The binder covers a mixed patch of surface on hydrogenase-1 operon protein HyaE from Rhodocyclus tenuis. On one side is a helical stretch bearing both acidic and hydrophobic side chains. On the other, a short loop with an aspartate leads into a helix that presents a tryptophan.

Target sequence: MSSLLHSPARRPEEHPLLQALLVRHGYPSLTPESLPDFLALPGESALFFVEDPQRFGETLDLAVILPELVAASPRPLRAGVLMPAAARALAPRYGIQRWPALVFVRGNDYLGALEGTHDWSEYLRLMPQLLAAAGTPAPVVGVPLTRLTSAAGAAS

Starting minibinder, 92 residues: SELAKKIFDLLKEAVESKDIEKSVELAEEIEEILEEAIEKSENPKKVFYEIMFEVFKRRPSAYSKSEKEKLFMSILRLLFRAMLRQFPQLSQ

The predicted pose of the binder on its target:
């Protein structure tokens, strides 16, 4: 059987710039199973929803700037990375429809999201505003979302 | 050009600043410079690409392979794409 596997493009989580977030910056790779423990930590968190960089090239630029955004935060901010499979599984919980995305949470409360491509000044300007939000209750992981379909809070 | 040098200097300062409010102000100034140049030009695509190319050429060699160069380049690419979204004629 000849080799049918050839492209690192099918393994976006192996990209060096994404791996640097895990290895150099210590941001955990989150899954639906590990997310509840991460959210139980006190304070605010940024959830980085990753997609295939070959389809969404700005994913890598957001990966490069994310540590600077965390460092620039007016409050302590944790970051966690959702690689493509986890990102797709958790996107419905936060209403994510455009990639890459940053979702800001405080425990189970949703503070807002920056979906799709933004310039650097927009990330710097909008992030503090989202982190200052009162937040809305997010459903407990594993609870059906159908009863929360009227909720709003997407970033502009 | 003199606009490219100004944009380069502002971006370099924004990347090196630890003051987020100053970094936002510098980024907004860069955007305003580009918007004005595009809106006042008879050939916006030519002006925009000439400015962006000159900014790319001016990056210091001392930045090469540093974390600051990666940040500078990522910010510049995000700015480039944002301008294309705001001014679709640049991508024609």
């Amino acid at each position: 059987m000849s080799s049918l596997l050839h492209s690192p493009a099918r393994r976006p989580e192996e990209h060096p710039l994404l791996q640097a977030l895990l290895v150099r910056h210590g941001y955990p790779s989150l899954t639906p199973e590990s997310l509840p423990d991460f959210l139980a930590l006190p304070g605010e968190s940024a959830l980085f929803f990753v997609e295939d960089p070959q389809r969404f090239g700005e994913t890598l630029d957001l990966a490069v700037i994310l540590p600077e955004l965390v460092a620039a935060s007016p409050r302590p901010l944790r970051a966690g990375v959702l690689m493509p499979a986890a990102a797709r599984a958790l996107a419905p919980r936060y209403g994510i429809q455009r990639w890459p995305a940053l979702v800001f949470v405080r425990g189970n409360d949703y503070l807002g999201a920056l979906e799709g491509t933004h310039d650097w000044s927009e990330y710097l300007r909008l992030m503090p505003q989202l982190l200052a939000a009162a937040g809305t209750p997010a459903p407990v992981v594993g609870v059906p979302l159908t009863r929360l379909t009227s909720a709003a809070g997407a970033a502009s | 050009s003199e606009l490219a040098k100004k944009i380069f200097d502002l971006l370099k300062e924004a990347v090196e600043s630890k003051d987020i409010e100053k970094s936002v102000e510098l980024a907004e100034e860069i955007e305003e410079i580009l918007e004005e140049a595009i809106e006042k030009s008879e050939n916006p695509k030519k002006v925009f690409y000439e400015i962006m190319f000159e900014v790319f050429k001016r990056r210091p060699s001392a930045y090469s392979k540093s974390e600051k160069e990666k940040l500078f380049m990522s910010i510049l690419r995000l700015l480039f794409r944002a301008m294309l979204r705001q001014f679709p004629q640049l991508s024609q």

The binder's helix 4 runs along target E58, D61, V64, I65 and E68 and reaches the loop at T117 and D119. Its helix 2 lies against target W120, S121, L124 and R125.

Each mutant is built on the best design so far, called the template, and compared with it. All structures and binding changes here are computed, with no measurement to confirm them.

## Mutant 1: K68->R + L79->N

The interaction made by the K68->R + L79->N variant is predicted to gain strength over the starting template. On helix 4, L79 only grazes target D119, whereas asparagine rests against it and hydrogen bonds to the backbone of target W120. Binder position 68 has no steady contact before or after.

The binder also shifts. Its V24 meets target W120 and its L78 meets target T117, while its A14 and I20 lose their packing. The hydrogen bond is a plausible source of the gain, though neither substitution is tested alone. Both carry forward.

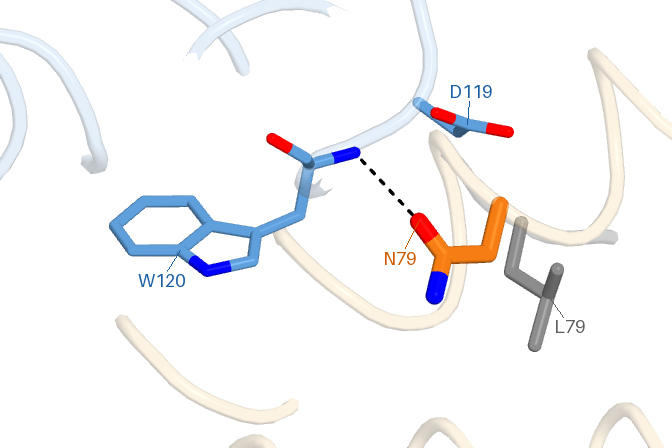
L79->N beside target D119 and W120, with the old side chain in gray, the new one in orange and target residues in blue. Throughout, dashed lines are the polar contacts of just the one model drawn; the text counts only contacts that most of the models share.

## Mutant 2: L78->V + N79->L

Honestly, the L78->V + N79->L mutant looks like a big step backward in the prediction, with no reliable bound arrangement. The template's L78 nestles against target D61, I65 and T117, which the shorter valine may struggle to reach. Leucine at 79 also lacks the amide that suits the target's W120 backbone. The template stays.

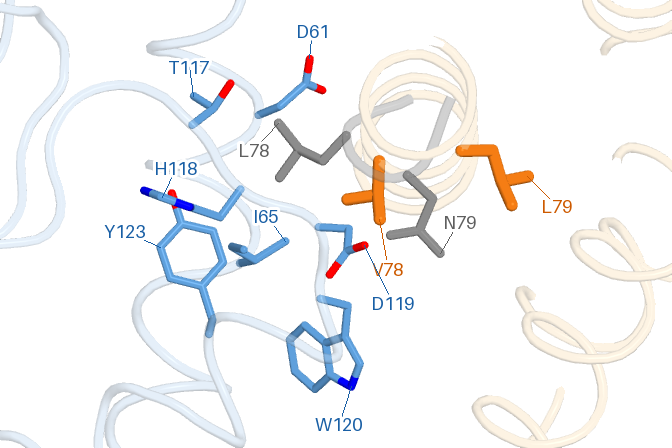
L78->V + N79->L laid onto the template's pose, near target D61, I65, T117, D119 and W120.

## Mutant 3: R85->N

Consider R85->N, which sharply worsens predicted binding and is dropped. The template's R85, on helix 4, hydrogen bonds to the backbone of target T117. With asparagine there, the binder cannot be placed with confidence. Asparagine can donate hydrogen bonds too, so the likely loss is arginine's reach, its positive charge near an acidic surface, or both.

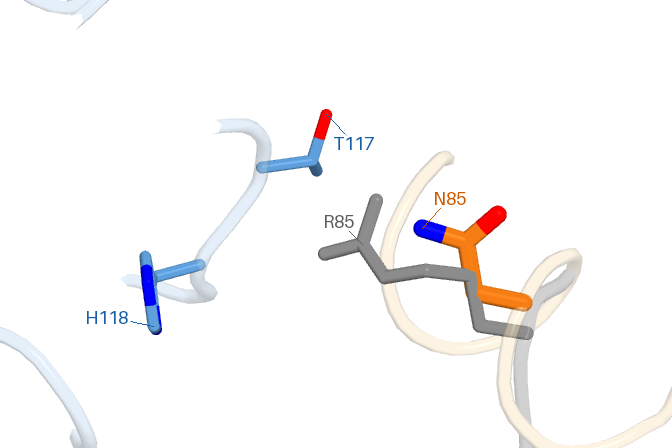
R85->N with target T117 and H118.

## Mutant 4: L78->S

For the binder in complex with the target, L78->S is a strongly affinity-reducing change in the model. No dependable complex emerges, and the template keeps its leucine. Small, polar serine probably cannot fill the space between target D61, I65 and T117, where leucine spans the two sides of the patch.

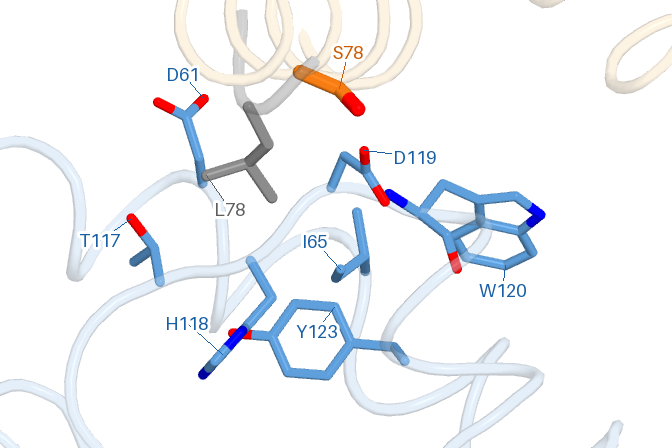
L78->S laid onto the template's pose, near target D61, I65, T117 and W120.

## Mutant 5: E31->K

The modelled interaction of the E31->K variant gains a great deal of strength over the template. On helix 2, E31 holds a negative charge close to the target's negative D119. Lysine forms a salt bridge with that same aspartate, so a single substitution appears to turn repulsion into attraction. K31 joins the template.

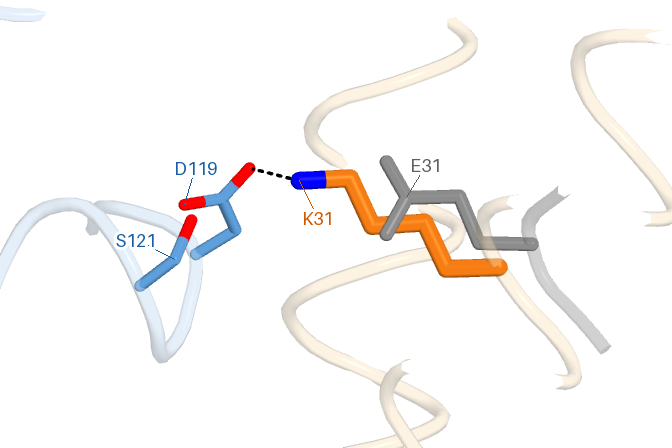
E31->K with target D119 and S121.

## Mutant 6: S74->R + I75->E + A82->N

The S74->R + I75->E + A82->N mutant looks like a major predicted setback and is discarded. In the template, S74 hydrogen bonds to target D61, I75 leans on target W120, and A82 sits against target D119. The mutant has no trustworthy pose to compare. Crowding at the two small positions or a charge against the tryptophan ring could each be responsible.

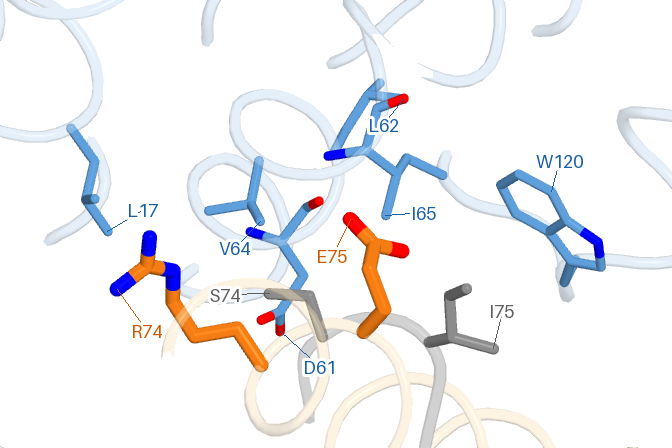
S74->R + I75->E laid onto the template's pose, near target D61, V64, I65 and W120.

## Mutant 7: S17->T + A27->S + A82->S

Consider S17->T + A27->S + A82->S, which improves computed binding. Serine at 82 keeps alanine's contact with target D119 and adds a hydrogen bond, a natural pairing of hydroxyl and carboxylate. Binder position 27 goes from no steady contact to brushing target W120 and S121, while loop position 17 still has no steady partner.

Elsewhere, binder I20 regains target A72 and L124, and target W120 trades its packing with binder V24 for a hydrogen bond with binder S23. The credit cannot be divided, and all three substitutions enter the template.

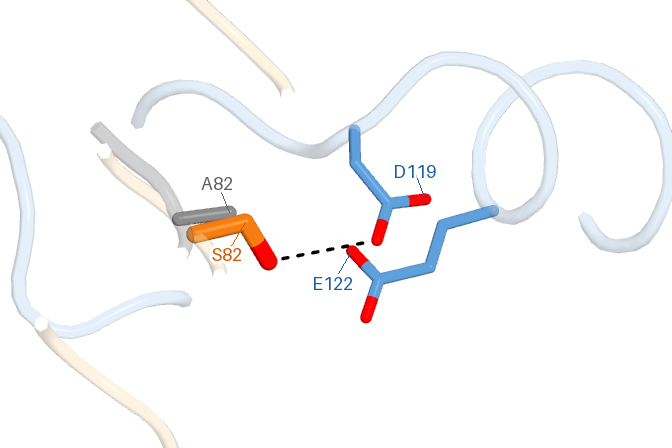
A82->S with target D119 and E122.

## Mutant 8: L71->I + R77->K + N79->K

In the complex, L71->I + R77->K + N79->K is expected to reduce affinity greatly. Isoleucine at 71 keeps target E68 but swaps I65 for V64, and lysine at 77 preserves the salt bridge to target D61. Lysine at 79 exchanges the hydrogen bond to the target's W120 backbone for a salt bridge with D119.

Meanwhile, binder K31 loses target D119 and S121, and binder L78 loses target I65. The lysines at 31 and 79 may be competing for one aspartate. The template is unchanged.

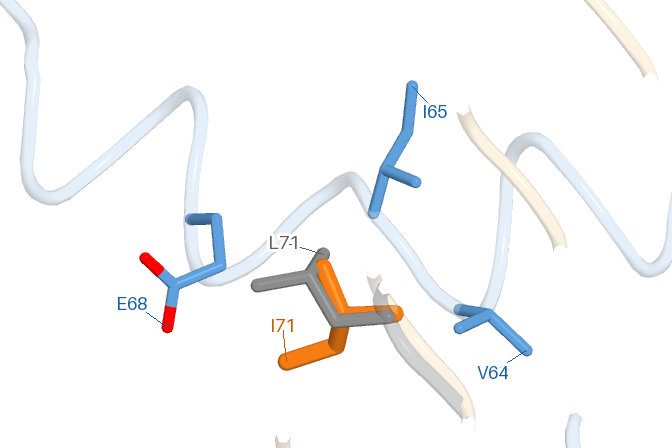
L71->I with target V64, I65 and E68.

## Mutant 9: A14->L + I75->W + S82->P

The interaction made by A14->L + I75->W + S82->P loses much of its predicted strength, and the template stands. Binder A14 skims target W120 and binder I75 presses against it, so enlarging both may crowd the ring. Proline removes the hydroxyl that bonds to target D119 and may distort helix 4. Without a credible pose, these remain guesses.

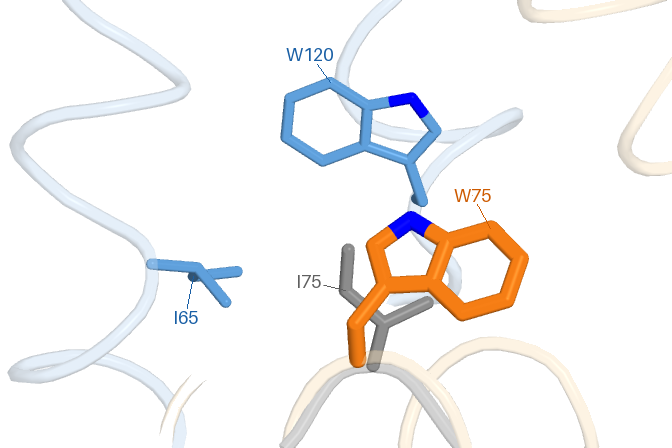
I75->W with target I65 and W120.

## Mutant 10: I75->L + L78->E

Honestly, the I75->L + L78->E mutant looks far worse in the model, which finds no convincing way to seat it. Leucine at 75 reshapes the side chain that meets target W120. Glutamate at 78 seems the harsher change, since it would put a negative charge beside the target's acidic D61 and hydrophobic I65. Neither is kept.

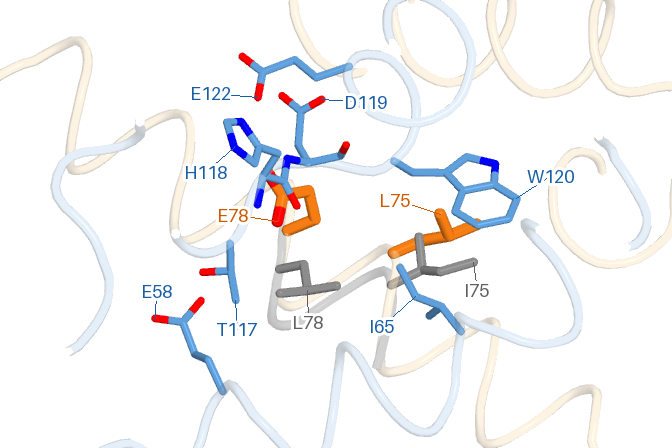
I75->L + L78->E laid onto the template's pose, near target E58, I65, T117, D119 and W120.

## Mutant 11: A14->S + S82->D

Consider A14->S + S82->D, which is predicted to worsen binding severely. Binder position 14 just grazes target W120 either way. At 82, the hydrogen bond and packing with target D119 disappear, plausibly because two aspartates repel.

Helix 2 also loses hydrogen bonds to target S121. New contacts, including a salt bridge from binder K18 to target E68, do not make up the difference, and the pair is dropped.

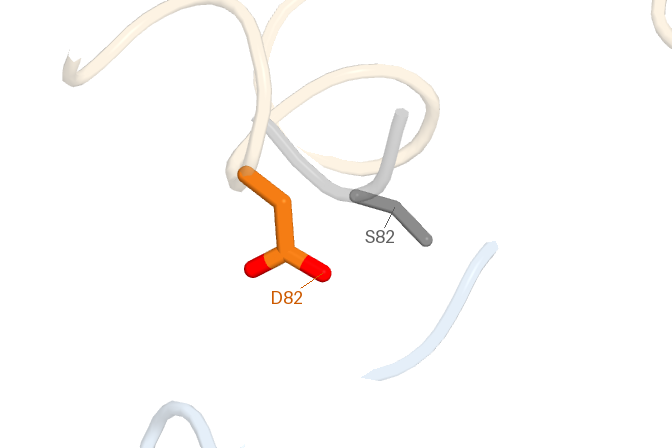
S82->D with the old binder laid onto the new pose and no target residue near enough to draw.

## Mutant 12: E67->I + S74->G

For the modelled complex, E67->I + S74->G is a strongly affinity-reducing change. Isoleucine at 67 makes fuller contact with target R24 than glutamate does. But glycine at 74 gives up the hydrogen bond to target D61 and only skims V64 and I65, while binder K31 loses its bond to target S121. Glycine may also loosen the helix. The template stays.

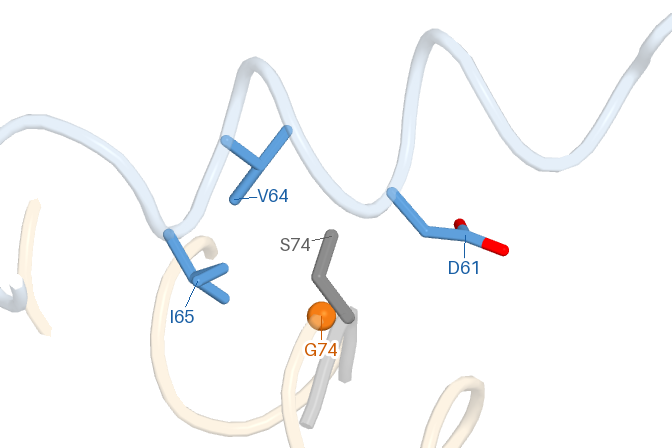
S74->G with target D61, V64 and I65.

## Mutant 13: I20->R

The interaction made by the I20->R variant keeps roughly the predicted strength of the template. On helix 2, isoleucine touches target A72 and L124, while arginine touches L124 and P128. Arginine's long hydrocarbon stem seems an adequate stand-in, but with no clear gain, I20 remains.

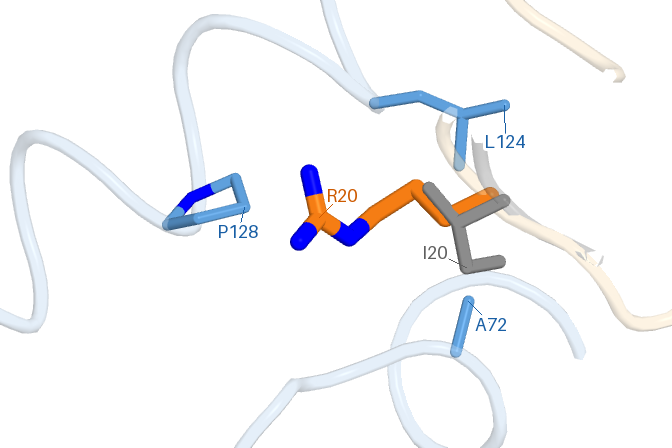
I20->R with target A72, L124 and P128.

## Mutant 14: K70->E + L78->K + R81->L

The K70->E + L78->K + R81->L mutant looks like a long step backward in the calculation and is set aside. In the template, K70 brushes target L17 and V64, L78 fits against target D61, I65 and T117, and R81 lies along target E58. The mutant's placement is too uncertain to read, but burying a charge at 78 could be costly, as could losing positive charges at 70 and 81.

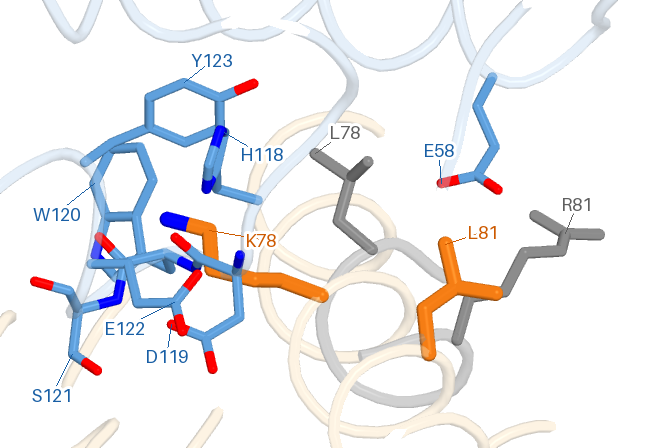
L78->K + R81->L laid onto the template's pose, near target E58, H118, D119 and W120.

## Mutant 15: R68->L + L71->K + L78->R

Consider R68->L + L71->K + L78->R, which greatly weakens predicted binding and leaves no well-defined complex. Binder R68 has a salt bridge to target E68 in the current template, which leucine cannot make. The other substitutions put charges where binder leucines meet target I65, probably a poor match for that hydrophobic side chain. None carries forward.

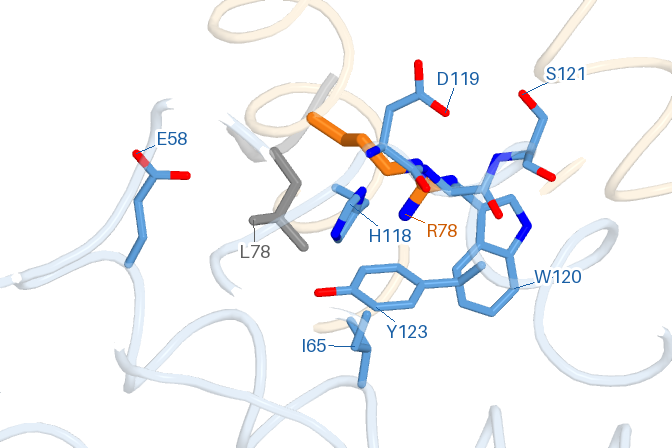
L78->R laid onto the template's pose, near target E58, I65, D119 and W120.

## Mutant 16: S74->E + L78->I

In the complex, S74->E + L78->I is computed to reduce affinity steeply, with no reliable pose. Glutamate would set a negative charge against target D61, where serine offers a hydrogen bond. Isoleucine branches closer to the backbone than leucine and may fit worse between target I65 and T117. Either could matter, and the template keeps both original residues.

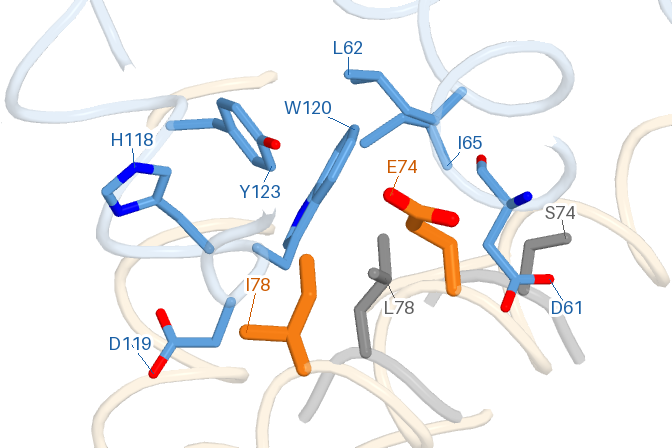
S74->E + L78->I laid onto the template's pose, near target D61, I65, D119 and W120.

## Mutant 17: A14->T + R81->N

The interaction made by A14->T + R81->N is predicted to be about as strong as the template's. Threonine at 14, like alanine, only brushes target W120. Asparagine at 81 stays against target E58 and adds a hydrogen bond to it. However, binder S82 loses its bond to target D119, and binder K70 comes close to the like-charged target R24. These effects may cancel, and the template stands.

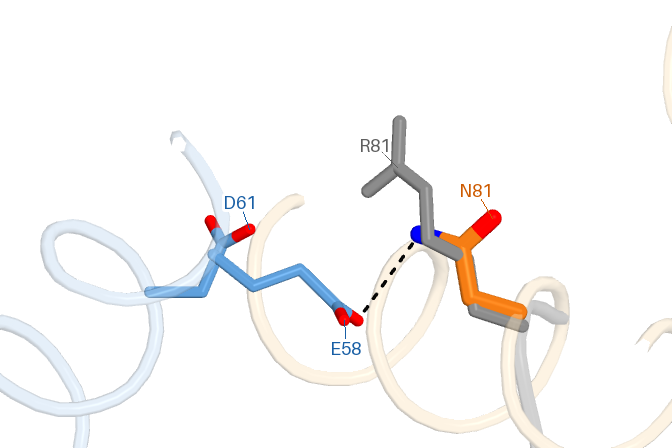
R81->N with target E58 and D61.

## What this surface wants

The best design is mutant 7, which carries S17->T + A27->S + E31->K + K68->R + L79->N + A82->S. It is predicted to bind far better than the start, with a confidently modelled interface.

Final sequence: SELAKKIFDLLKEAVETKDIEKSVELSEEIKEILEEAIEKSENPKKVFYEIMFEVFKRRPSAYSKSEREKLFMSILRLNFRSMLRQFPQLSQ

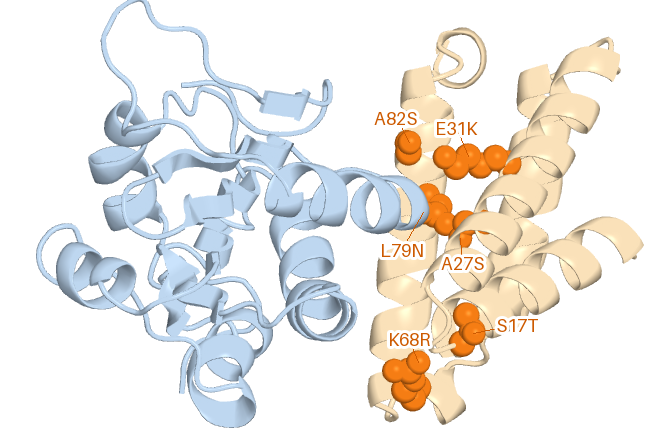
The final complex, with the target in pale blue, the binder in pale orange and side chains that differ from the start as orange spheres.

The predictions favor a hydrophobic center on helix 4, with L71 and L78 against target I65 and I75 against target W120. The evidence is clearest for L78: every mutant that replaces it fares far worse, though only serine is tested alone. On helix 2, I20 and V24 cover target L124, and position 20 also accepts arginine.

Around that center, the predictions favor well-placed polar partners. Target D119 pairs with lysine at 31, the only gain traced to a single substitution. Asparagine at 79 bonds to the target's W120 backbone and serine at 82 to D119, each adopted alongside other changes. Binder S74 and R77 engage target D61. Arginine at 85 reaches target E58 and the T117 backbone, and asparagine is a poor replacement there, although it appears tolerable at 81.

The models argue against acidic residues facing target D61 or D119, charges or extra bulk in the hydrophobic center, and glycine or proline in helix 4, though most of those warnings come from combined substitutions. Even on this acidic patch, added positive charge seems to help only where it finds a partner without displacing existing contacts.